Reading a Helical Binder Against Translation Initiation Factor IF-3, One Substitution at a Time

The surface to be covered here runs across several pieces of the target. It takes in the N-terminal loop around Glu4 and Pro5, strand residues such as Arg17, Ile19, Ile48 and Lys58, one face of the helix from Phe62 to Arg77, and the stretch from His82 to Arg89. Greasy side chains (Ile48, Met60, Phe62, Ile69) sit among charged ones (Arg17, Lys72, Arg77, Glu87), so a binder must satisfy both kinds of neighbor. The target is translation initiation factor IF-3 from Actinomycetota, a protein that helps bacteria begin protein synthesis. Every structure and every outcome below is computed; none has been measured.

Target sequence: MSTEPRINDRIRVPEVRLIGYDGEQLGVTAIDKALKLSEEIGLDLVEISPDANPPVCKIMDFGKYKYEIAQKAREARQNQTHIVVKEMRLRPNIEPHDYETKRNHIERFLLGGDKVKVTIQFRGREQSRPELGYRLLQKLAEELAEVSLVEFAPKQEGRNMTMVLGPAKKPGSAKKAAPKAPAVPK

The binder is a small helical protein of 68 residues. At the outset the model cannot place it on the target with any confidence, so its contacts cannot be read.

Starting binder sequence: GEEEEEELTKEEWELLTEAHMAYMMYIILREASDDDDDDDHIDDAYYFYYLYEELKEELLRRIRERRR

The first mutant carries F48L and Y49H, both in the binder's third helix. Its predicted affinity for the target is similar to that of the parent sequence, which stays as it is. Phe48 gives way to a smaller nonpolar side chain, and Tyr49 to a smaller, more polar ring. Neither protein is placed reliably, so the contacts offer no explanation.

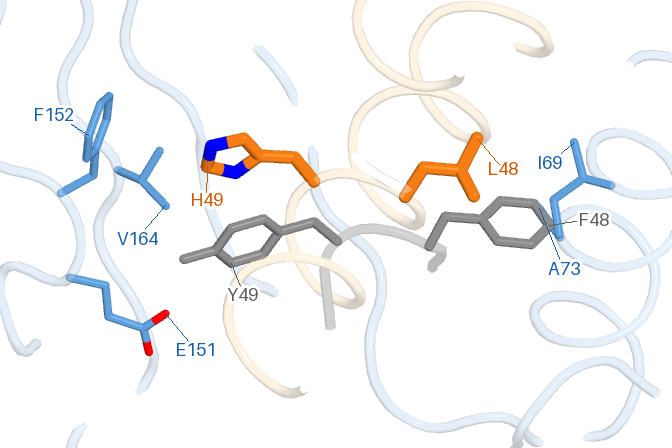
Close-up of F48L and Y49H, with the old side chains gray, the new ones orange, and target residues Ile69, Ala73, Glu151, Phe152 and Val164 blue. Here and below, any dashes link polar atoms that lie close in one sampled model; the text counts only contacts that most of the models share.

The next mutant combines I28M in helix 2 with D39Q in helix 3. Per the model, the pair probably enhances recognition of the target, and both substitutions enter the parent sequence. A readable pose now appears: Met28 rests on the target's Glu4 and Pro5, while Gln39 only grazes Val85. A long, nonpolar methionine plausibly suits Pro5, but the two changes came together and cannot be ranked.

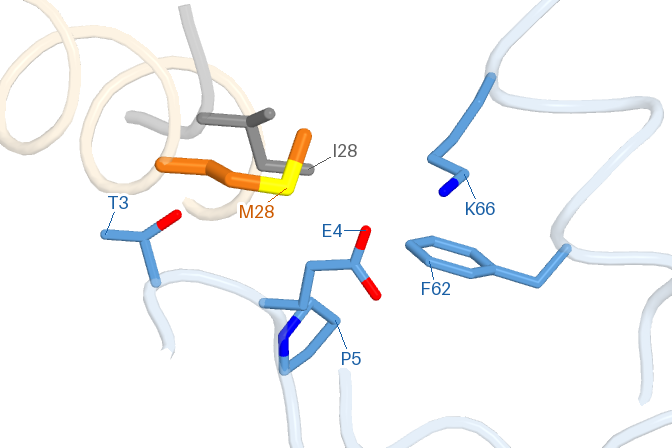
Close-up of I28M, with target residues Thr3, Glu4, Pro5, Phe62 and Lys66.

Now take I27A and D43Q. Binding to the target is predicted to be improved, and both substitutions are kept. Position 27 has no lasting target contact before or after. Asp43 lightly touches Arg77 and Val84; Gln43 lightly touches Val84, Val85 and Lys86. The binder also shifts, and its Arg30 forms a salt bridge with Glu87, although close to the like-charged Arg89. Gln39 hydrogen-bonds to the backbone of Glu87. The new pairing of opposite charges may account for part of the gain.

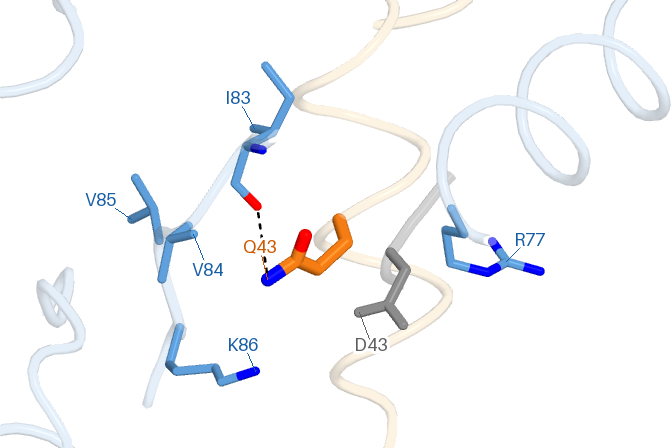
Close-up of D43Q, with target residues Arg77, Ile83, Val84, Val85 and Lys86.

The mutant with M21L and M28R changes two residues of helix 2. Its predicted affinity is far lower than the parent's, so neither substitution is kept. In the parent sequence Met21 lies against Ile48, Lys58, Met60 and Tyr65, and Met28 against Pro5 and Lys66. The mutant loses its reliable placement altogether. One likely problem is charge: Arg28 would bring a positive group to the neighborhood of the target's Lys66.

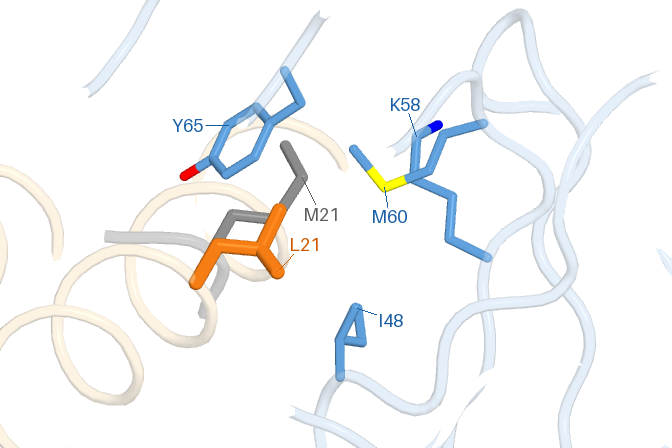
Close-up of M21L, with target residues Ile48, Lys58, Met60 and Tyr65.

Another mutant joins M24Y, D36V and Y46D. Per the model, this trio probably impairs recognition of the target severely, and the parent sequence is unchanged. Before the change, Met24 covers Pro5, Ile48 and Phe62. Asp36, in a loop, sits against Met88 and Arg89, hydrogen-bonds to the backbone of Arg89 and pairs with Lys102. Tyr46 lies on Val85 and hydrogen-bonds to Lys117. Afterwards no pose can be trusted. Valine cannot replace the charge that Asp36 offers Lys102, which may contribute, but the three effects are not separable.

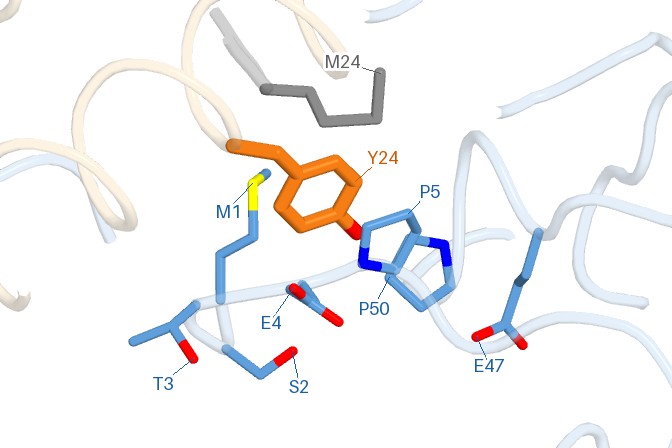
Close-up of M24Y, with target residues Met1, Ser2, Thr3, Glu4, Pro5, Glu47 and Pro50.

Consider M21L together with A22L. Binding is predicted to be improved, and both leucines join the parent sequence. Leu21 keeps Ile48, Met60 and Tyr65 but gives up Lys58. Ala22 had little more than a glancing touch on Tyr65, whereas Leu22 settles on Ile69, where a larger nonpolar side chain plausibly fits better. Nearby, Thr17 now meets Ile48 and Glu18 hydrogen-bonds to Tyr65, while Asp34 loses its salt bridge with Arg89. Since Leu21 is tolerated here, suspicion for the earlier failure with M28R leans toward Arg28.

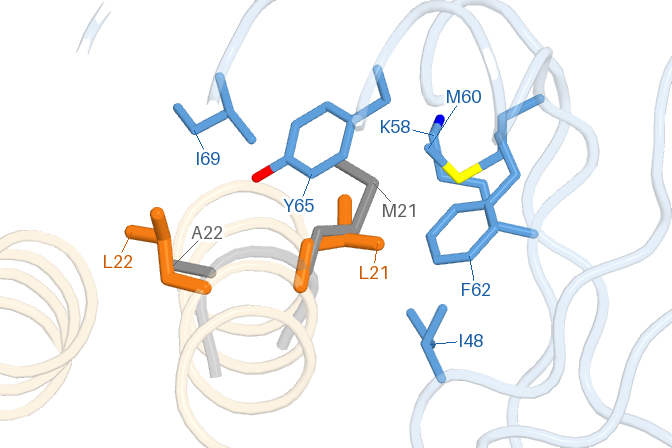
Close-up of M21L and A22L, with target residues Ile48, Lys58, Met60, Phe62, Tyr65 and Ile69.

The mutant with L22Y and Q43S has a lower predicted affinity than the parent sequence, which is retained. Tyr22 still rests on Ile69 and even adds a hydrogen bond to Lys72. Gln43 had been lying against Arg77 and Val84; Ser43 leaves only a hydrogen bond from its own backbone to His82. Serine is probably too short to cover what glutamine covered. Glu18 also loses its hydrogen bond to Tyr65, and Arg30 comes close to the like-charged Lys117.

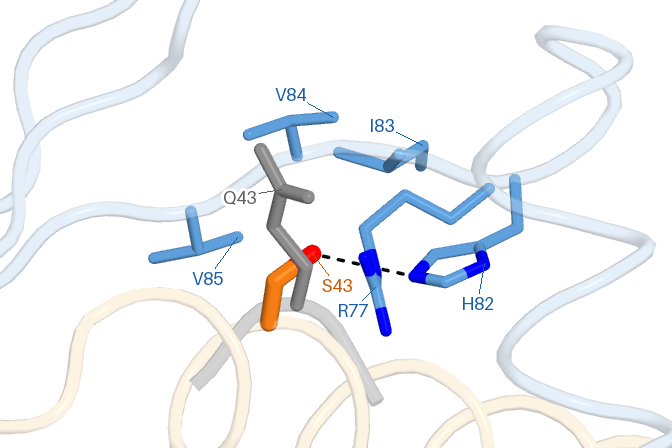
Close-up of Q43S, with target residues Arg77, His82, Ile83, Val84 and Val85.

With T17F, M28L and F48Q, the model predicts that recognition of the target is probably badly impaired, so all three are dropped. In the parent sequence Thr17 touches Ile48 and Lys58, Met28 touches Pro5, and Phe48 lies on Ile69 and Ala73. The mutant has no dependable pose. Glutamine at 48 would set a polar group against nonpolar Ile69 and Ala73, a plausible cost, though the bulk of Phe17 or the change at 28 could matter as much.

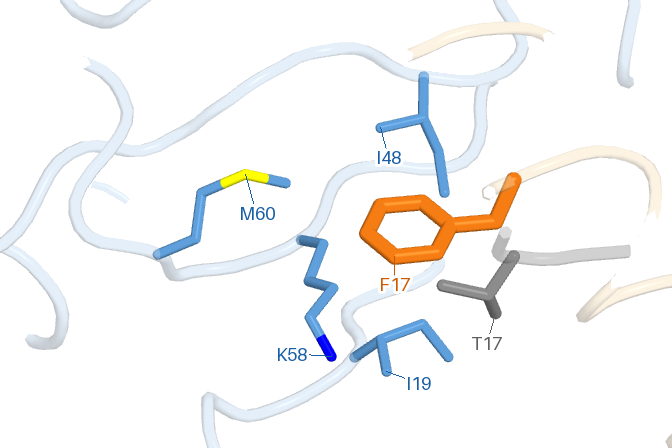
Close-up of T17F, with target residues Ile19, Ile48, Lys58 and Met60.

The mutant carrying H20F and Y47W keeps an aromatic ring at both positions. Binding to the target is predicted to be strongly impaired, and the parent sequence stands. His20 had rested on Ile48 and Ser49, and Tyr47 on Lys72, Ala73 and Ala76. Both replacements are aromatic, so aromaticity alone does not seem to be enough; the larger tryptophan may not fit where tyrosine did. With the placement lost, the two cannot be told apart.

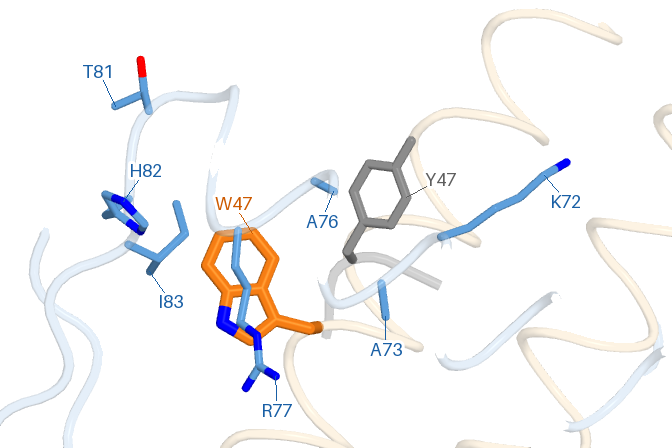
Close-up of Y47W, with target residues Lys72, Ala73, Ala76, Arg77, Thr81, His82 and Ile83.

L21N, R30K and Y47R come as a set. Predicted affinity is far lower than the parent's, and none of the three is kept. Leu21 had covered Ile48, Met60 and Tyr65, and Tyr47 had covered Lys72, Ala73 and Ala76; Arg30 had no lasting contact at this stage. The pose is again unreliable. Arg47 would place a positive charge near Lys72, which is probably unfavorable, but polar Asn21 on a greasy patch is an equally fair suspect.

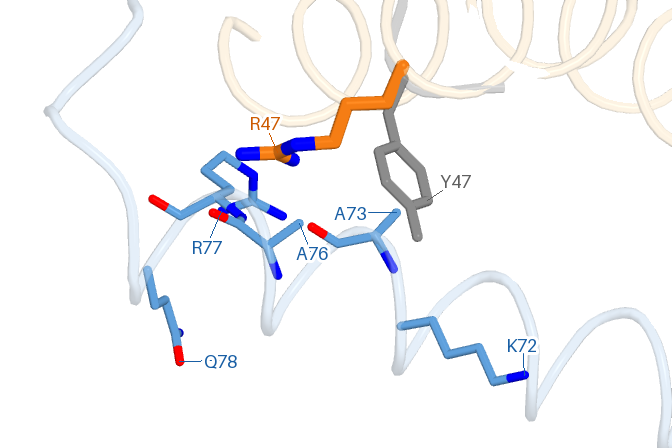
Close-up of Y47R, with the mutant laid onto the earlier design's pose and target residues Lys72, Ala73, Ala76, Arg77 and Gln78 shown.

W13M and T17V both fall in helix 2. Per the model, they probably enhance recognition of the target, and the parent sequence takes them up. Trp13 touched Arg17, Ile19, Gln25 and Val56 and hydrogen-bonded to Gln25; Met13 keeps only Ile19 and Gln25. Val17 holds the same neighbors as Thr17, Ile48 and Lys58, and its nonpolar surface may suit Ile48 better. Elsewhere Glu18 now lies on Tyr65, Leu21 reaches Phe62, and Glu31 hydrogen-bonds to Thr3. The losses at 13 do not explain a gain, so the credit stays shared.

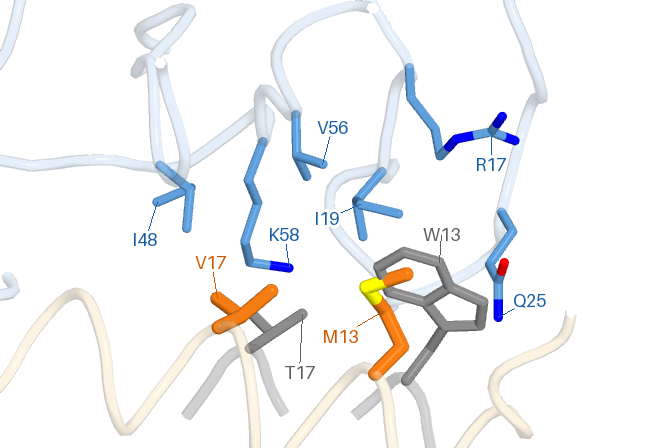
Close-up of W13M and T17V, with target residues Arg17, Ile19, Gln25, Ile48, Val56 and Lys58.

Next come E3D, E5V and L29Y. Binding is predicted to be improved, and all three are carried forward. Asp3, like Glu3, has no lasting contact. Val5 newly skims Arg17, Ala52 and Val56, and Tyr29 skims Ala70. The firmer change is at an unaltered residue: Glu6 now rests on Arg17 and forms a salt bridge with it, an attraction of opposite charges that may help. Glu31 also settles on Thr3, while Asp36 loses a salt bridge with Arg89.

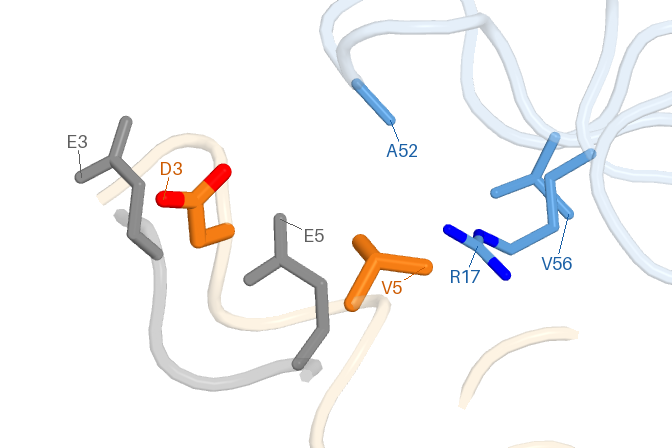
Close-up of E3D and E5V, with target residues Arg17, Ala52 and Val56.

The mutant with D40E and I42N has a predicted affinity similar to the parent's, so the parent sequence stays. Glu40 repeats what Asp40 does, lying against Arg77 and pairing with it; the shared negative charge is the likely reason. Position 42 makes no lasting contact either way. Met28 regains Pro5, and Glu6 no longer lies against Arg17.

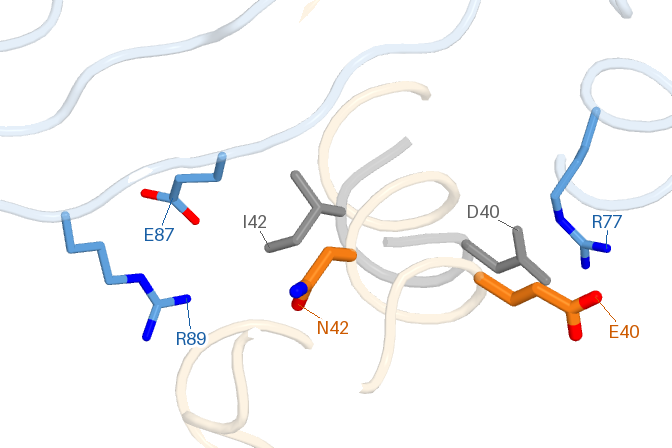
Close-up of D40E and I42N, with target residues Arg77, Glu87 and Arg89.

With I42K and D44N, the model predicts that recognition of the target is probably impaired, and neither substitution is kept. Asp44 had rested on Ala73 and formed a salt bridge with Arg77. Asn44 manages only a hydrogen bond to Arg77, and the binder shifts. Losing the negative charge beside Arg77 is a reasonable explanation, although Lys42, itself without a lasting contact, is not cleared.

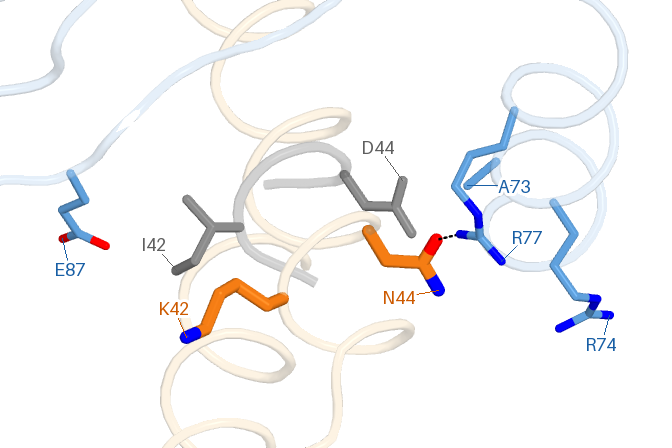
Close-up of I42K and D44N, with target residues Ala73, Arg74, Arg77 and Glu87.

S33P and Y46W alter a loop and helix 3. Binding to the target is predicted to be preserved, with no gain to carry forward. Pro33, like Ser33, has no lasting contact. Trp46 lies on Val85 just as Tyr46 does, so either large aromatic ring appears to serve. Glu31 loses its hydrogen bond to Thr3 without a visible penalty.

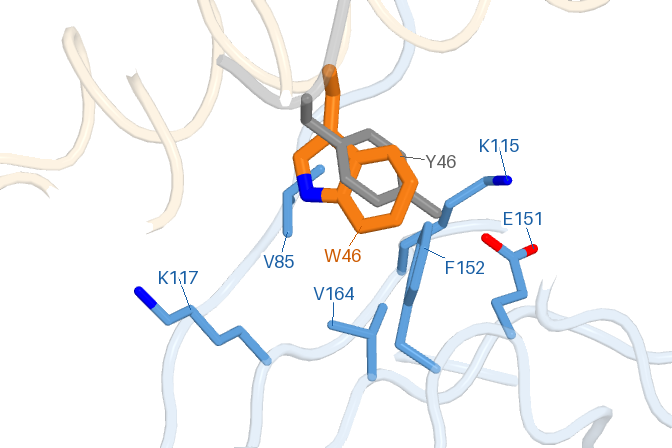
Close-up of Y46W, with target residues Val85, Lys115, Lys117, Glu151, Phe152 and Val164.

H20K is paired with E54A. Predicted affinity is similar to the parent's, and the parent sequence is kept. His20 rests on Ile48 and Ser49; Lys20 touches them only lightly, along with Asp51. That opposite charge may offset the looser fit. Position 54 has no lasting contact in either protein, and Arg30 again sits near the like-charged Lys117.

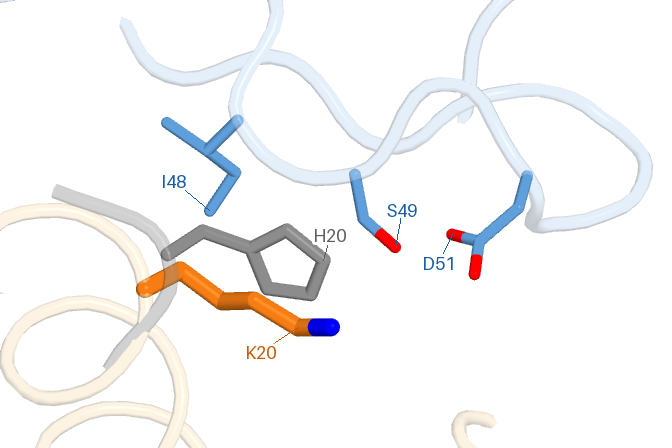
Close-up of H20K, with target residues Ile48, Ser49 and Asp51.

H20K also appears with L15I. Per the model, this pair probably leaves recognition of the target intact, and the parent sequence is unchanged. Lys20 keeps Ile48 but gives up Ser49. Position 15 makes no lasting contact as leucine or isoleucine, so exchanging one nonpolar residue for its isomer plausibly matters little.

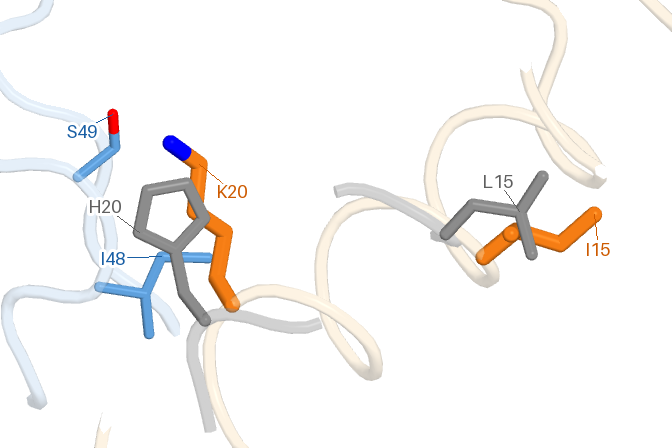
Close-up of L15I and H20K, with target residues Ile48 and Ser49.

The best design overall is therefore the parent sequence as it stood after E3D, E5V and L29Y. It is predicted to bind far better than the starting binder, and its pose is now a confident one.

Final binder sequence: GEDEVEELTKEEMELLVEAHLLYMMYAMYREASDDDDDQDHIQDAYYFYYLYEELKEELLRRIRERRR

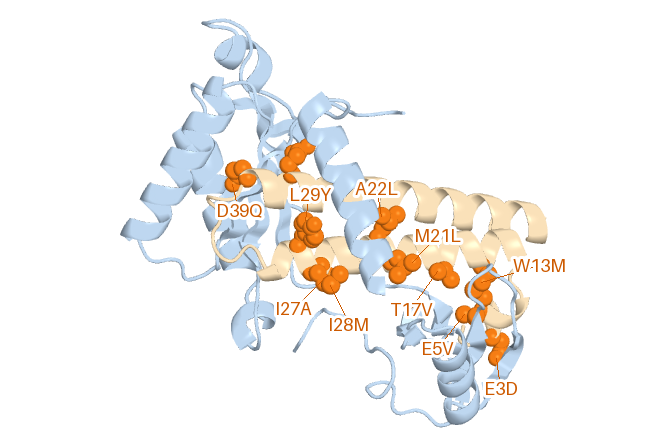
The whole final complex, with the target pale blue, the binder pale orange, and the side chains that differ from the start shown as orange spheres.

What does this target want from a binder? The predictions favor a nonpolar ridge on helix 2: Val17, Leu21, Leu22, Met24, Met25 and Met28, facing Ile48, Met60, Phe62, Tyr65, Ile69 and the N-terminal loop. Position 21 accepts methionine or leucine, while asparagine appears only in a failed trio. At 28, methionine is the safe choice; arginine and leucine each appear only in mutants that fail badly, always with other changes. On helix 3, Tyr47 and Phe48 cover the helix around Ile69, Ala73 and Ala76. Both tryptophan and arginine at 47 accompany large predicted losses, so tyrosine is best left alone. Position 46 wants a large aromatic ring, tyrosine or tryptophan, over Val85.

Around this core, charges should oppose those of the target. Acidic residues at 40 and 44 face Arg77, Glu6 faces Arg17, and Arg30 faces Glu87. At 40, aspartate and glutamate serve alike; at 44, giving up the charge is probably costly. Gln43 reaches Arg77 and Val84 in a way serine does not, and position 20 tolerates histidine or lysine. What to avoid, then, is polar or like-charged groups pressed against the greasy patch or the target's lysines, and extra bulk where the fit is already close. Because most substitutions were tested in company, these are leanings to test one at a time, not settled rules.